# Editing an antibody Fv against a cyclophilin-like protein

The binder, an antibody Fv, covered a surface of strands and loops on a cyclophilin TM1367-like domain-containing protein from a Rhodospirillaceae bacterium. This surface offered aromatic and aliphatic side chains alongside charged ones.

Target: MSVVVISIDEVIIRVQTLDTRTAMSIMAACPIESTAIKWGEEIYFSTLVLVPREEDSKSIVERGEVAYWPEGKAIAIGFGPTPISREGEIRLASPCNIWGHALDDVGALGAGENGDRVVVQLMTLEHGM

Starting design: VH: EVQLVQSGAEVKKPGESLRISCKGSGYVFTNYIIEWVRQMPGKGLEWMGDIDLFDSVINYSPSFQGHVTISADKSISTAYLQWSSLKASDTAMYYCARGMPYLKGVMDYWGQGTLVTVSS VL: DIVMTQTPLSLPVTPGEPASISCKSSQSLLSDDGDFNLVTWYLQKPGQSPQLLIYWDEFRESGVPDRFSGSGSGTDFTLKISRVEAEDVGVYYCQNTLEGPYTFGQGTKLEIK

In silico complex, binder last:
């Protein structure tokens, strides 16, 4: 069990990783630097992480689930309706691998903007303190 | 204020080379895709190909494969379309457009177009 | 390559009346998960670049008036204008956005009669 910290400008979201190949690959690639794209109530950003689609990938996510989009090699966090959502669902553009769960309220990403700087880092005991 | 500004009109002769440009501004250029579309005089739109500016992957329509070259200079937020040897049938309006990674093939902002005239 | 076929190619309309444009694809444009038809619509007004109207069959781009709507199934798609205005004149294109090459229909020229 590990914690990954995603910083989007001033917003900090701690992510508790799952035991998935996607989570392991993201942790191995940290630190990751990128720039945010806002798409409705979703933030995503490109990475160099290459992981194939997992069997249990899904497009409709629960609040706090943190995703990876294989085709775009991007990390995605939906926190509310997107332009293609139906009936208040959190719907990503295509099926994504879920690799972690947010420990912080993802609604804070509402303050995020296109082009915001992104840093993804492993949390260590020294940093986690 | 996303903008795509294309280079000016060109008048060329068959066999000449040409490179036209498309400069993006008002957004993070390397997060998106640049699509190229041809419109022959009095005709419809034809997808030529695209470049993903994040990973530099290029895709061509089979109709244009080997005839044109798509490239970019990320440092100046500019994409290019290039011919090594123009033909009279290359006379057309050429558009660049911004593609979104999530919505492949969908073009949300378009350049003003570059008219290329190839005649003897 | 996916062939997109539009009808009619020319559409004279009276302002205030509805208009309907058909687009048929040579194969299904349904997404892999079955949730969306990946057809996209553009308008090219006279002397202008194309502009995005509707993506993925049903979603209006920001700023597009709600008199524009799209619907369809698998291979048959329709763009509707509930009440045509003078500013709607131009050529309408459907586009395959399922897979490359992202081919266009031939265009439908909408004119005021």
């Amino acid at each position: 069990m590990s914690v990954v910290v995603i910083s989007i400008d001033e917003v900090i979201i701690r992510v508790q990783t799952l035991d998935t190949r996607t989570a392991m690959s993201i942790m191995a690639a940290c630190p990751i630097e990128s720039t945010a794209i806002k798409w409705g109530e979703e933030i995503y950003f490109s990475t160099l992480v290459l992981v194939p689609r997992e069997e249990d990938s899904k497009s409709i996510v629960e609040r706090g689930e943190v995703a990876y989009w294989p085709e775009g090699k991007a990390i995605a966090i939906g926190f509310g309706p997107t332009p293609i959502s139906r009936e208040g669902e959190i719907r990503l553009a295509s099926p994504c691998n879920i690799w972690g769960h947010a420990l912080d309220d993802v609604g804070a990403l509402g303050a995020g903007e296109n082009g915001d700087r992104v840093v993804v880092q492993l949390m260590t005991l020294e940093h986690g303190m | 204020e996303v903008q795509l500004v294309q280079s000016g009109a060109e008048v060329k002769k068959p066999g000449e080379s040409l490179r036209i440009s498309c400069k993006g501004s008002g957004y993070v250029f390397t997060n998106y895709i640049i699509e190229w579309v041809r419109q022959m005089p009095g005709k419809g739109l034809e997808w030529m190909g695209d470049i993903d500016l994040f990973d530099s992957v290029i895709n061509y329509s089979p109709s244009f494969q080997g005839h044109v070259t798509i490239s970019a200079d990320k440092s100046i937020s500019t994409a290019y379309l290039q011919w090594s040897s123009l033909k009279a049938s290359d006379t057309a309006m050429y558009y660049c457009a911004r593609g979104m990674p999530y919505l492949k093939g969908v073009m949300d902002y378009w350049g003003q177009g570059t008219l290329v005239t190839v005649s003897s | 390559d996916i062939v997109m076929t539009q009808t009619p190619l020319s559409l004279p309309v009276t302002p205030g009346e509805p208009a309907s444009i058909s687009c048929k694809s040579s194969q299904s444009l349904l997404s892999d998960d079955g949730d969306f038809n990946l057809v996209t619509w553009y308008l090219q007004k006279p002397g202008q670049s194309p502009q995005l109207l509707i993506y993925w069959d049903e979603f209006r781009e920001s700023g597009v008036p709600d008199r524009f709507s799209g619907s369809g199934s698998g291979t048959d798609f329709t763009l509707k204008i509930s009440r045509v205005e003078a500013e709607d004149v131009g050529v309408y294109y459907c586009q395959n956005t399922l897979e490359g090459p992202y081919t266009f229909g031939q265009g439908t020229k909408l004119e005021i009669k």

All structures, and each edit's effect on binding, were computed rather than measured. Numbering runs sequentially along each chain, without an antibody scheme.

## Heavy-chain P101M and light-chain W56I

Heavy-chain P101, in CDR-H3, lay against target W69, while light-chain W56, in CDR-L2, covered target I84 and A93. The mutant scored far below the starting design. It could not be placed reliably on the target, so no contacts explained the loss.

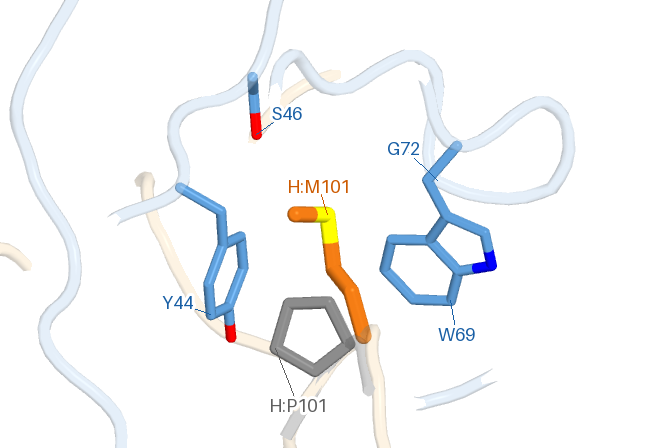
Heavy-chain P101M is shown with the old side chain gray, the new one orange, and target Y44, S46 and W69 blue. The close-ups each come from a single predicted structure, whose polar contacts are dashed; some don't hold up in repeat predictions, and the text doesn't count them.

## Heavy-chain N31V and light-chain E58D

Heavy-chain N31, in CDR-H1, hydrogen-bonded to target T35 and touched I37; light-chain E58 formed a salt bridge with target R86. These edits brought a large predicted loss, and the starting design stayed. The binding orientation was again uncertain. Valine lacks a hydrogen-bonding side chain and aspartate has less reach than glutamate; either might have mattered.

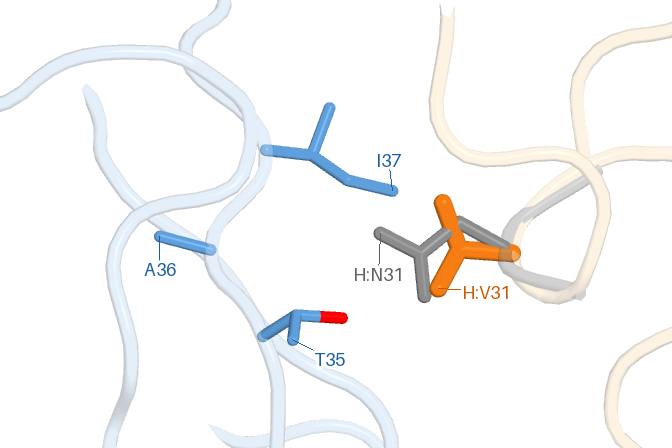
Heavy-chain N31V is overlaid on the earlier pose beside target T35 and I37.

## Heavy-chain K104Y with light-chain D35K and F59V

Heavy-chain K104 had no stable partner. Light-chain D35, in CDR-L1, made a backbone hydrogen bond with target R86 and paired with R91, while light-chain F59 touched target I84. The mutant scored far below the start. The tyrosine reached target W69 and the valine target P83, but the new lysine sat against target R91, plausibly replacing attraction with repulsion.

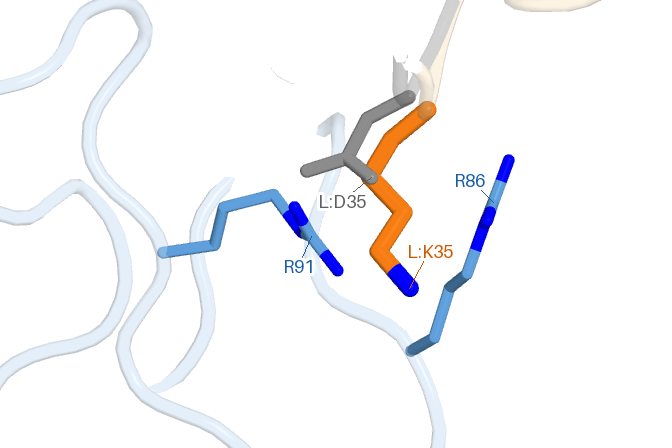
Light-chain D35K appears with target R86 and R91.

## Heavy-chain Y102I and K104E

Heavy-chain Y102 nestled among target W39, Y44, W69 and A93 and hydrogen-bonded to E42; heavy-chain K104 was unengaged. The result was a predicted gain, making this the best design so far. Isoleucine kept the hydrophobic partners without target E42, suggesting that the hydrogen bond was dispensable. The glutamate found no lasting partner, though its charge could have contributed.

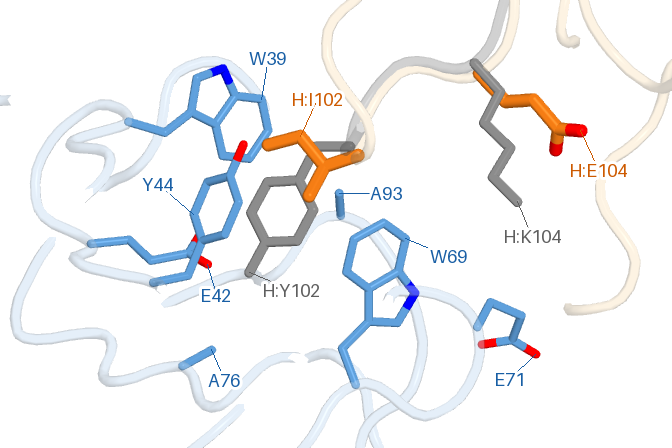
Heavy-chain Y102I and K104E appear with target W39, E42, Y44 and W69.

## Heavy-chain I102F and light-chain D32L

Heavy-chain I102 occupied that aromatic patch, whereas light-chain D32 made no persistent contact. This mutant scored above the best design so far, and both edits were kept. Phenylalanine additionally reached target I37, and heavy-chain P101 shifted from target W69 to Y44. The leucine remained unengaged, so broader packing by the ring was a plausible but unisolated cause.

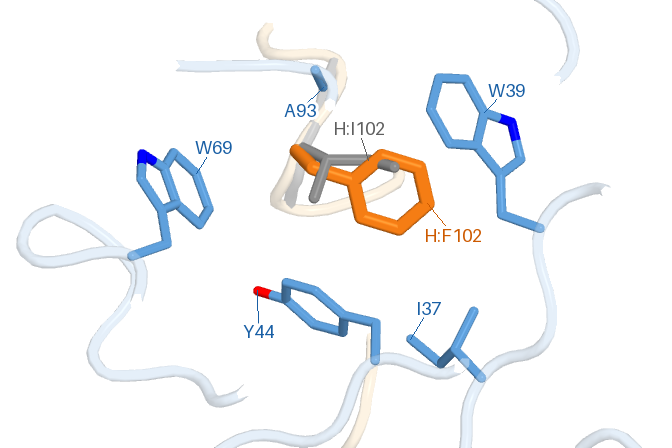
Heavy-chain I102F is drawn among target I37, W39, Y44 and W69.

## Heavy-chain Y32V and F102Y with light-chain D35E

Heavy-chain Y32 touched target I37, heavy-chain F102 filled the aromatic patch, and light-chain D35 held target R86 and R91. Together the edits were expected to hurt greatly. Neither heavy-chain replacement reached target I37, and the glutamate paired only with target R86. Reduced packing or the lost bridge to target R91 could have been responsible.

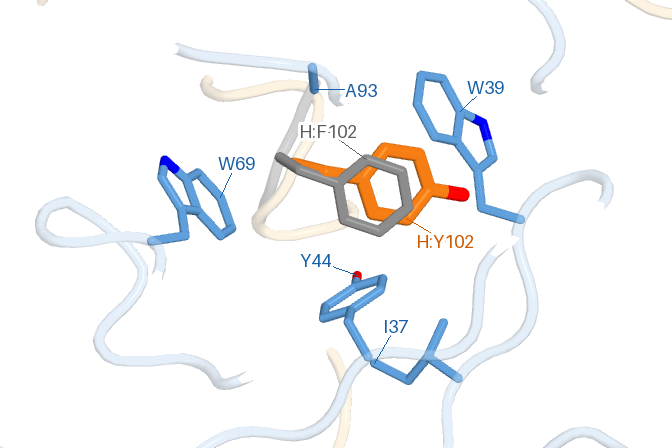
Heavy-chain F102Y is shown near target I37, W39, Y44 and W69.

## Heavy-chain F102R and light-chain D57A

Heavy-chain F102 had hydrophobic partners, and light-chain D57 had no regular contact. A large predicted loss followed. Arginine formed a salt bridge with target E42 but gave up I37. The ion pair may not have repaid the cost of burying a charge among aromatic rings.

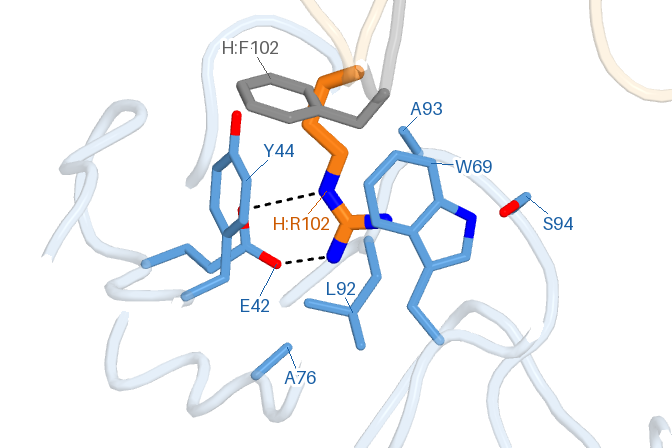
Heavy-chain F102R appears with target E42, Y44 and W69.

## Heavy-chain V28L and light-chain F36W

Heavy-chain V28 grazed target T35 and G115; light-chain F36 rested on target I84 and R91. The mutant scored far below the best design so far. Both larger residues gained contact, but light-chain D35 lost its backbone hydrogen bond and heavy-chain F102 left target I37. The added bulk may have disturbed the fit elsewhere.

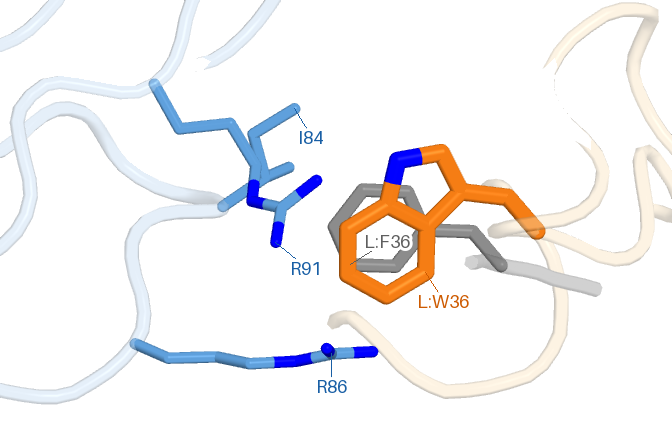
Light-chain F36W is drawn beside target I84, R86 and R91.

## Heavy-chain M100H, F102I and E104R

Of these CDR-H3 residues, only F102 consistently touched the target, at the aromatic patch. The mutant scored above the best design so far and replaced it. Histidine brushed target W39, isoleucine retained target W39 and Y44, and arginine lay against target W69. Heavy-chain P101 gained a backbone hydrogen bond to target Y44, and light-chain D33 a salt bridge to target R91. Sharing the patch among several residues probably offset the smaller side chain at heavy-chain 102.

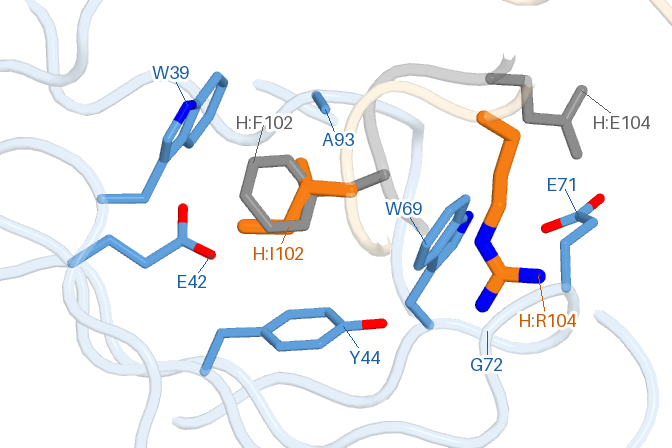
Heavy-chain F102I and E104R appear with target W39, Y44, W69 and E71.

## Heavy-chain P101I, I102F and R104K

Heavy-chain P101 contacted target I37 and Y44, heavy-chain I102 met target W39 and Y44, and heavy-chain R104 covered target W69. The predicted loss was large. Phenylalanine spread across the patch, but the new isoleucine lacked proline's backbone hydrogen bond and lysine only skimmed target W69 and E71. Phenylalanine had accompanied a gain earlier, so its value likely depended on its neighbors.

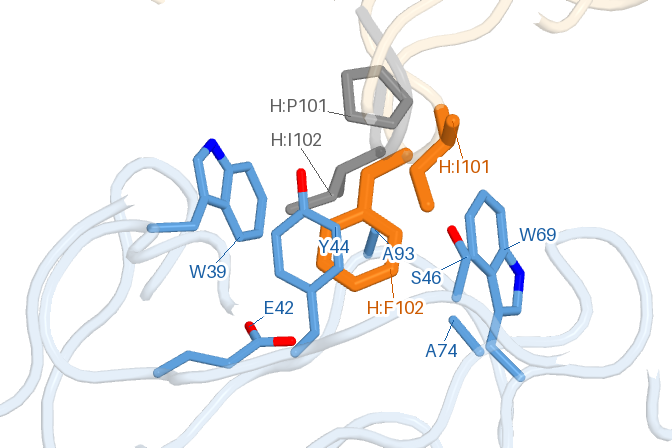
Heavy-chain I102F and P101I are shown with target W39, Y44 and W69.

## Heavy-chain V28N, N31R and D55Y

Heavy-chain V28 and N31 both touched target T35, the latter also I37, while heavy-chain D55, in CDR-H2, paired with target K73. These edits were expected to hurt badly. The contacts with target T35 disappeared, and tyrosine traded the salt bridge for packing against target K73 and a hydrogen bond to the G72 backbone. These were apparently poor substitutes.

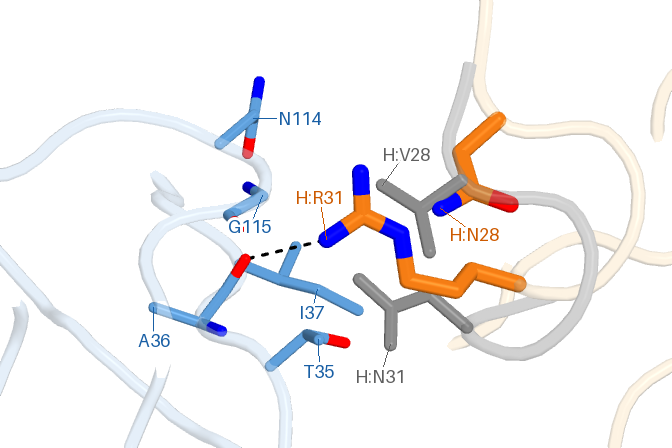
Heavy-chain N31R and V28N appear near target T35, I37 and G115.

## Heavy-chain P101A with light-chain L32G and F36L

Heavy-chain P101 engaged target I37 and Y44. Light-chain L32 by now leaned on target R53 and P95, and light-chain F36 on target I84 and R91. The mutant scored far below the best design so far. Alanine shifted to target W69, glycine lost contact, and the new leucine made only glancing contacts. The smaller residues probably left the interface underfilled.

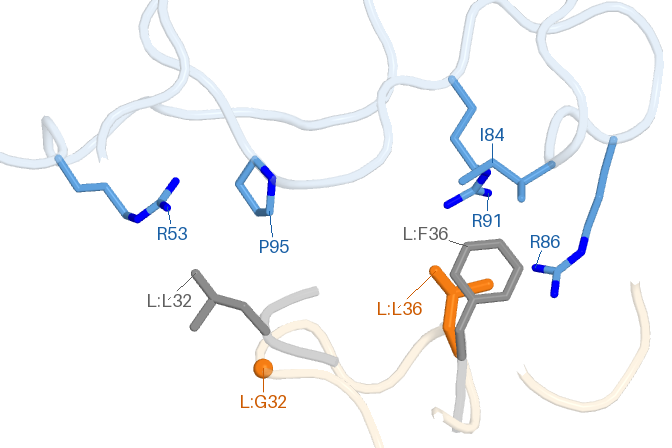
Light-chain F36L and L32G are drawn with target R53, I84, R91 and P95.

## Heavy-chain F54L and light-chain Y55F

Heavy-chain F54 lay across target S46, T47 and L48; light-chain Y55, in the framework, grazed target P83 and I84. A large predicted loss resulted. Leucine kept only target S46, and heavy-chain D55 lost its salt bridge. The light-chain ring's contacts were unchanged, making leucine the likelier cause.

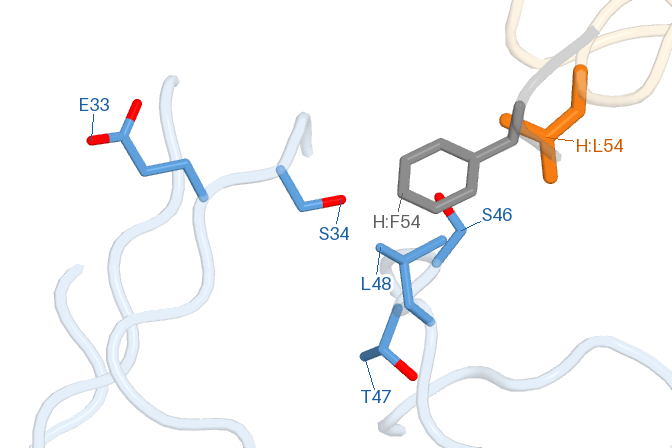
Heavy-chain F54L appears beside target S46, T47 and L48.

## Heavy-chain F54Y, P101Y and R104N

The original residues touched, respectively, target S46 through L48, target I37 and Y44, and target W69. This mutant scored far below the best design so far. Both tyrosines gained hydrogen bonds and asparagine still met target W69, so the contacts explained little. The lost backbone bond to target Y44, or the lost salt bridge between light-chain D35 and target R86, may have mattered.

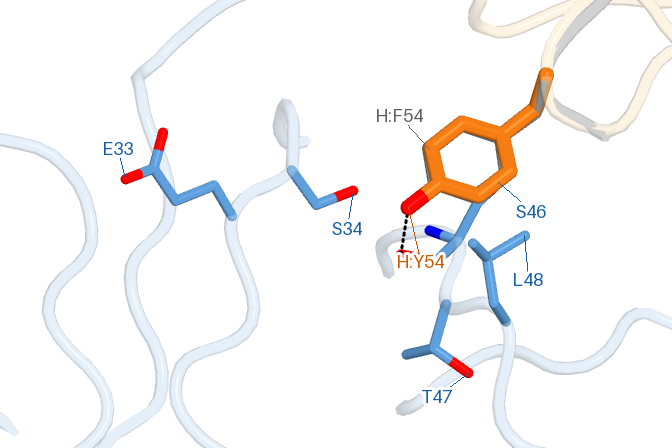
Heavy-chain F54Y is shown with target S46, T47 and L48.

## Heavy-chain D55T and R104G

Heavy-chain D55 paired with target K73, and heavy-chain R104 rested on target W69. The edits were expected to hurt and were not kept. Threonine only brushed target L48 and K73, glycine had no partner, and light-chain D35 again lost its bridge to target R86. Lost charge pairing and packing probably both contributed.

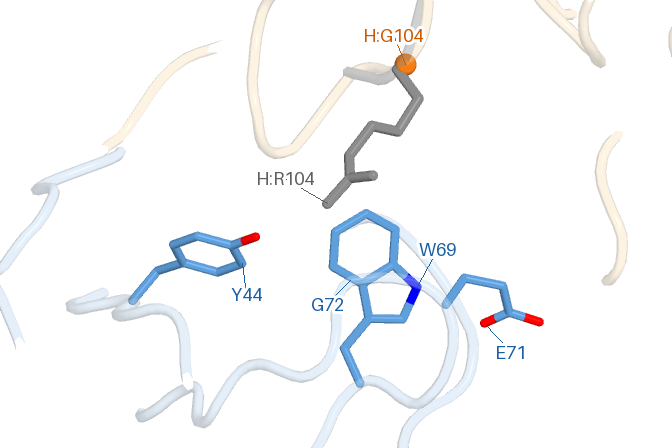
Heavy-chain R104G appears near target Y44, W69 and E71.

## Heavy-chain M100H, Y102I and K104R with light-chain D32L

The best design overall carried these four net edits and scored far above the start, with a confidently predicted interface.

Final design: VH: EVQLVQSGAEVKKPGESLRISCKGSGYVFTNYIIEWVRQMPGKGLEWMGDIDLFDSVINYSPSFQGHVTISADKSISTAYLQWSSLKASDTAMYYCARGHPILRGVMDYWGQGTLVTVSS VL: DIVMTQTPLSLPVTPGEPASISCKSSQSLLSLDGDFNLVTWYLQKPGQSPQLLIYWDEFRESGVPDRFSGSGSGTDFTLKISRVEAEDVGVYYCQNTLEGPYTFGQGTKLEIK

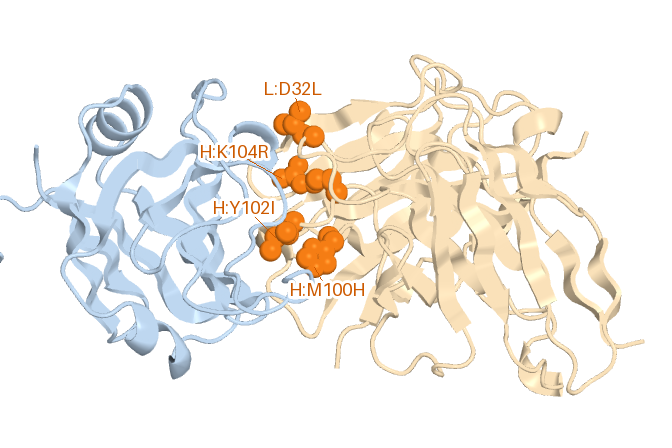
The final complex shows the target in pale blue, the binder in pale orange, and the changed side chains as orange spheres.

The predictions favored a CDR-H3 fitted to target W39, Y44 and W69: proline at heavy-chain 101, a hydrophobic residue at 102 and, in the final combination, arginine at 104. Around it, they favored heavy-chain V28 and N31 against target T35, heavy-chain F54 across target S46 through L48, and aromatic light-chain residues 36, 56 and 59 around target I84. Aspartates suited the basic residues, with heavy-chain D55 facing target K73 and light-chain D33 and D35 facing the target loop bearing R86 and R91.

Because edits always came in groups, these preferences remain inferences. The predictions disfavored mutants that replaced the proline, put positive charge at heavy-chain 102 or light-chain 35, or resized those surrounding aromatic residues, even when new contacts appeared.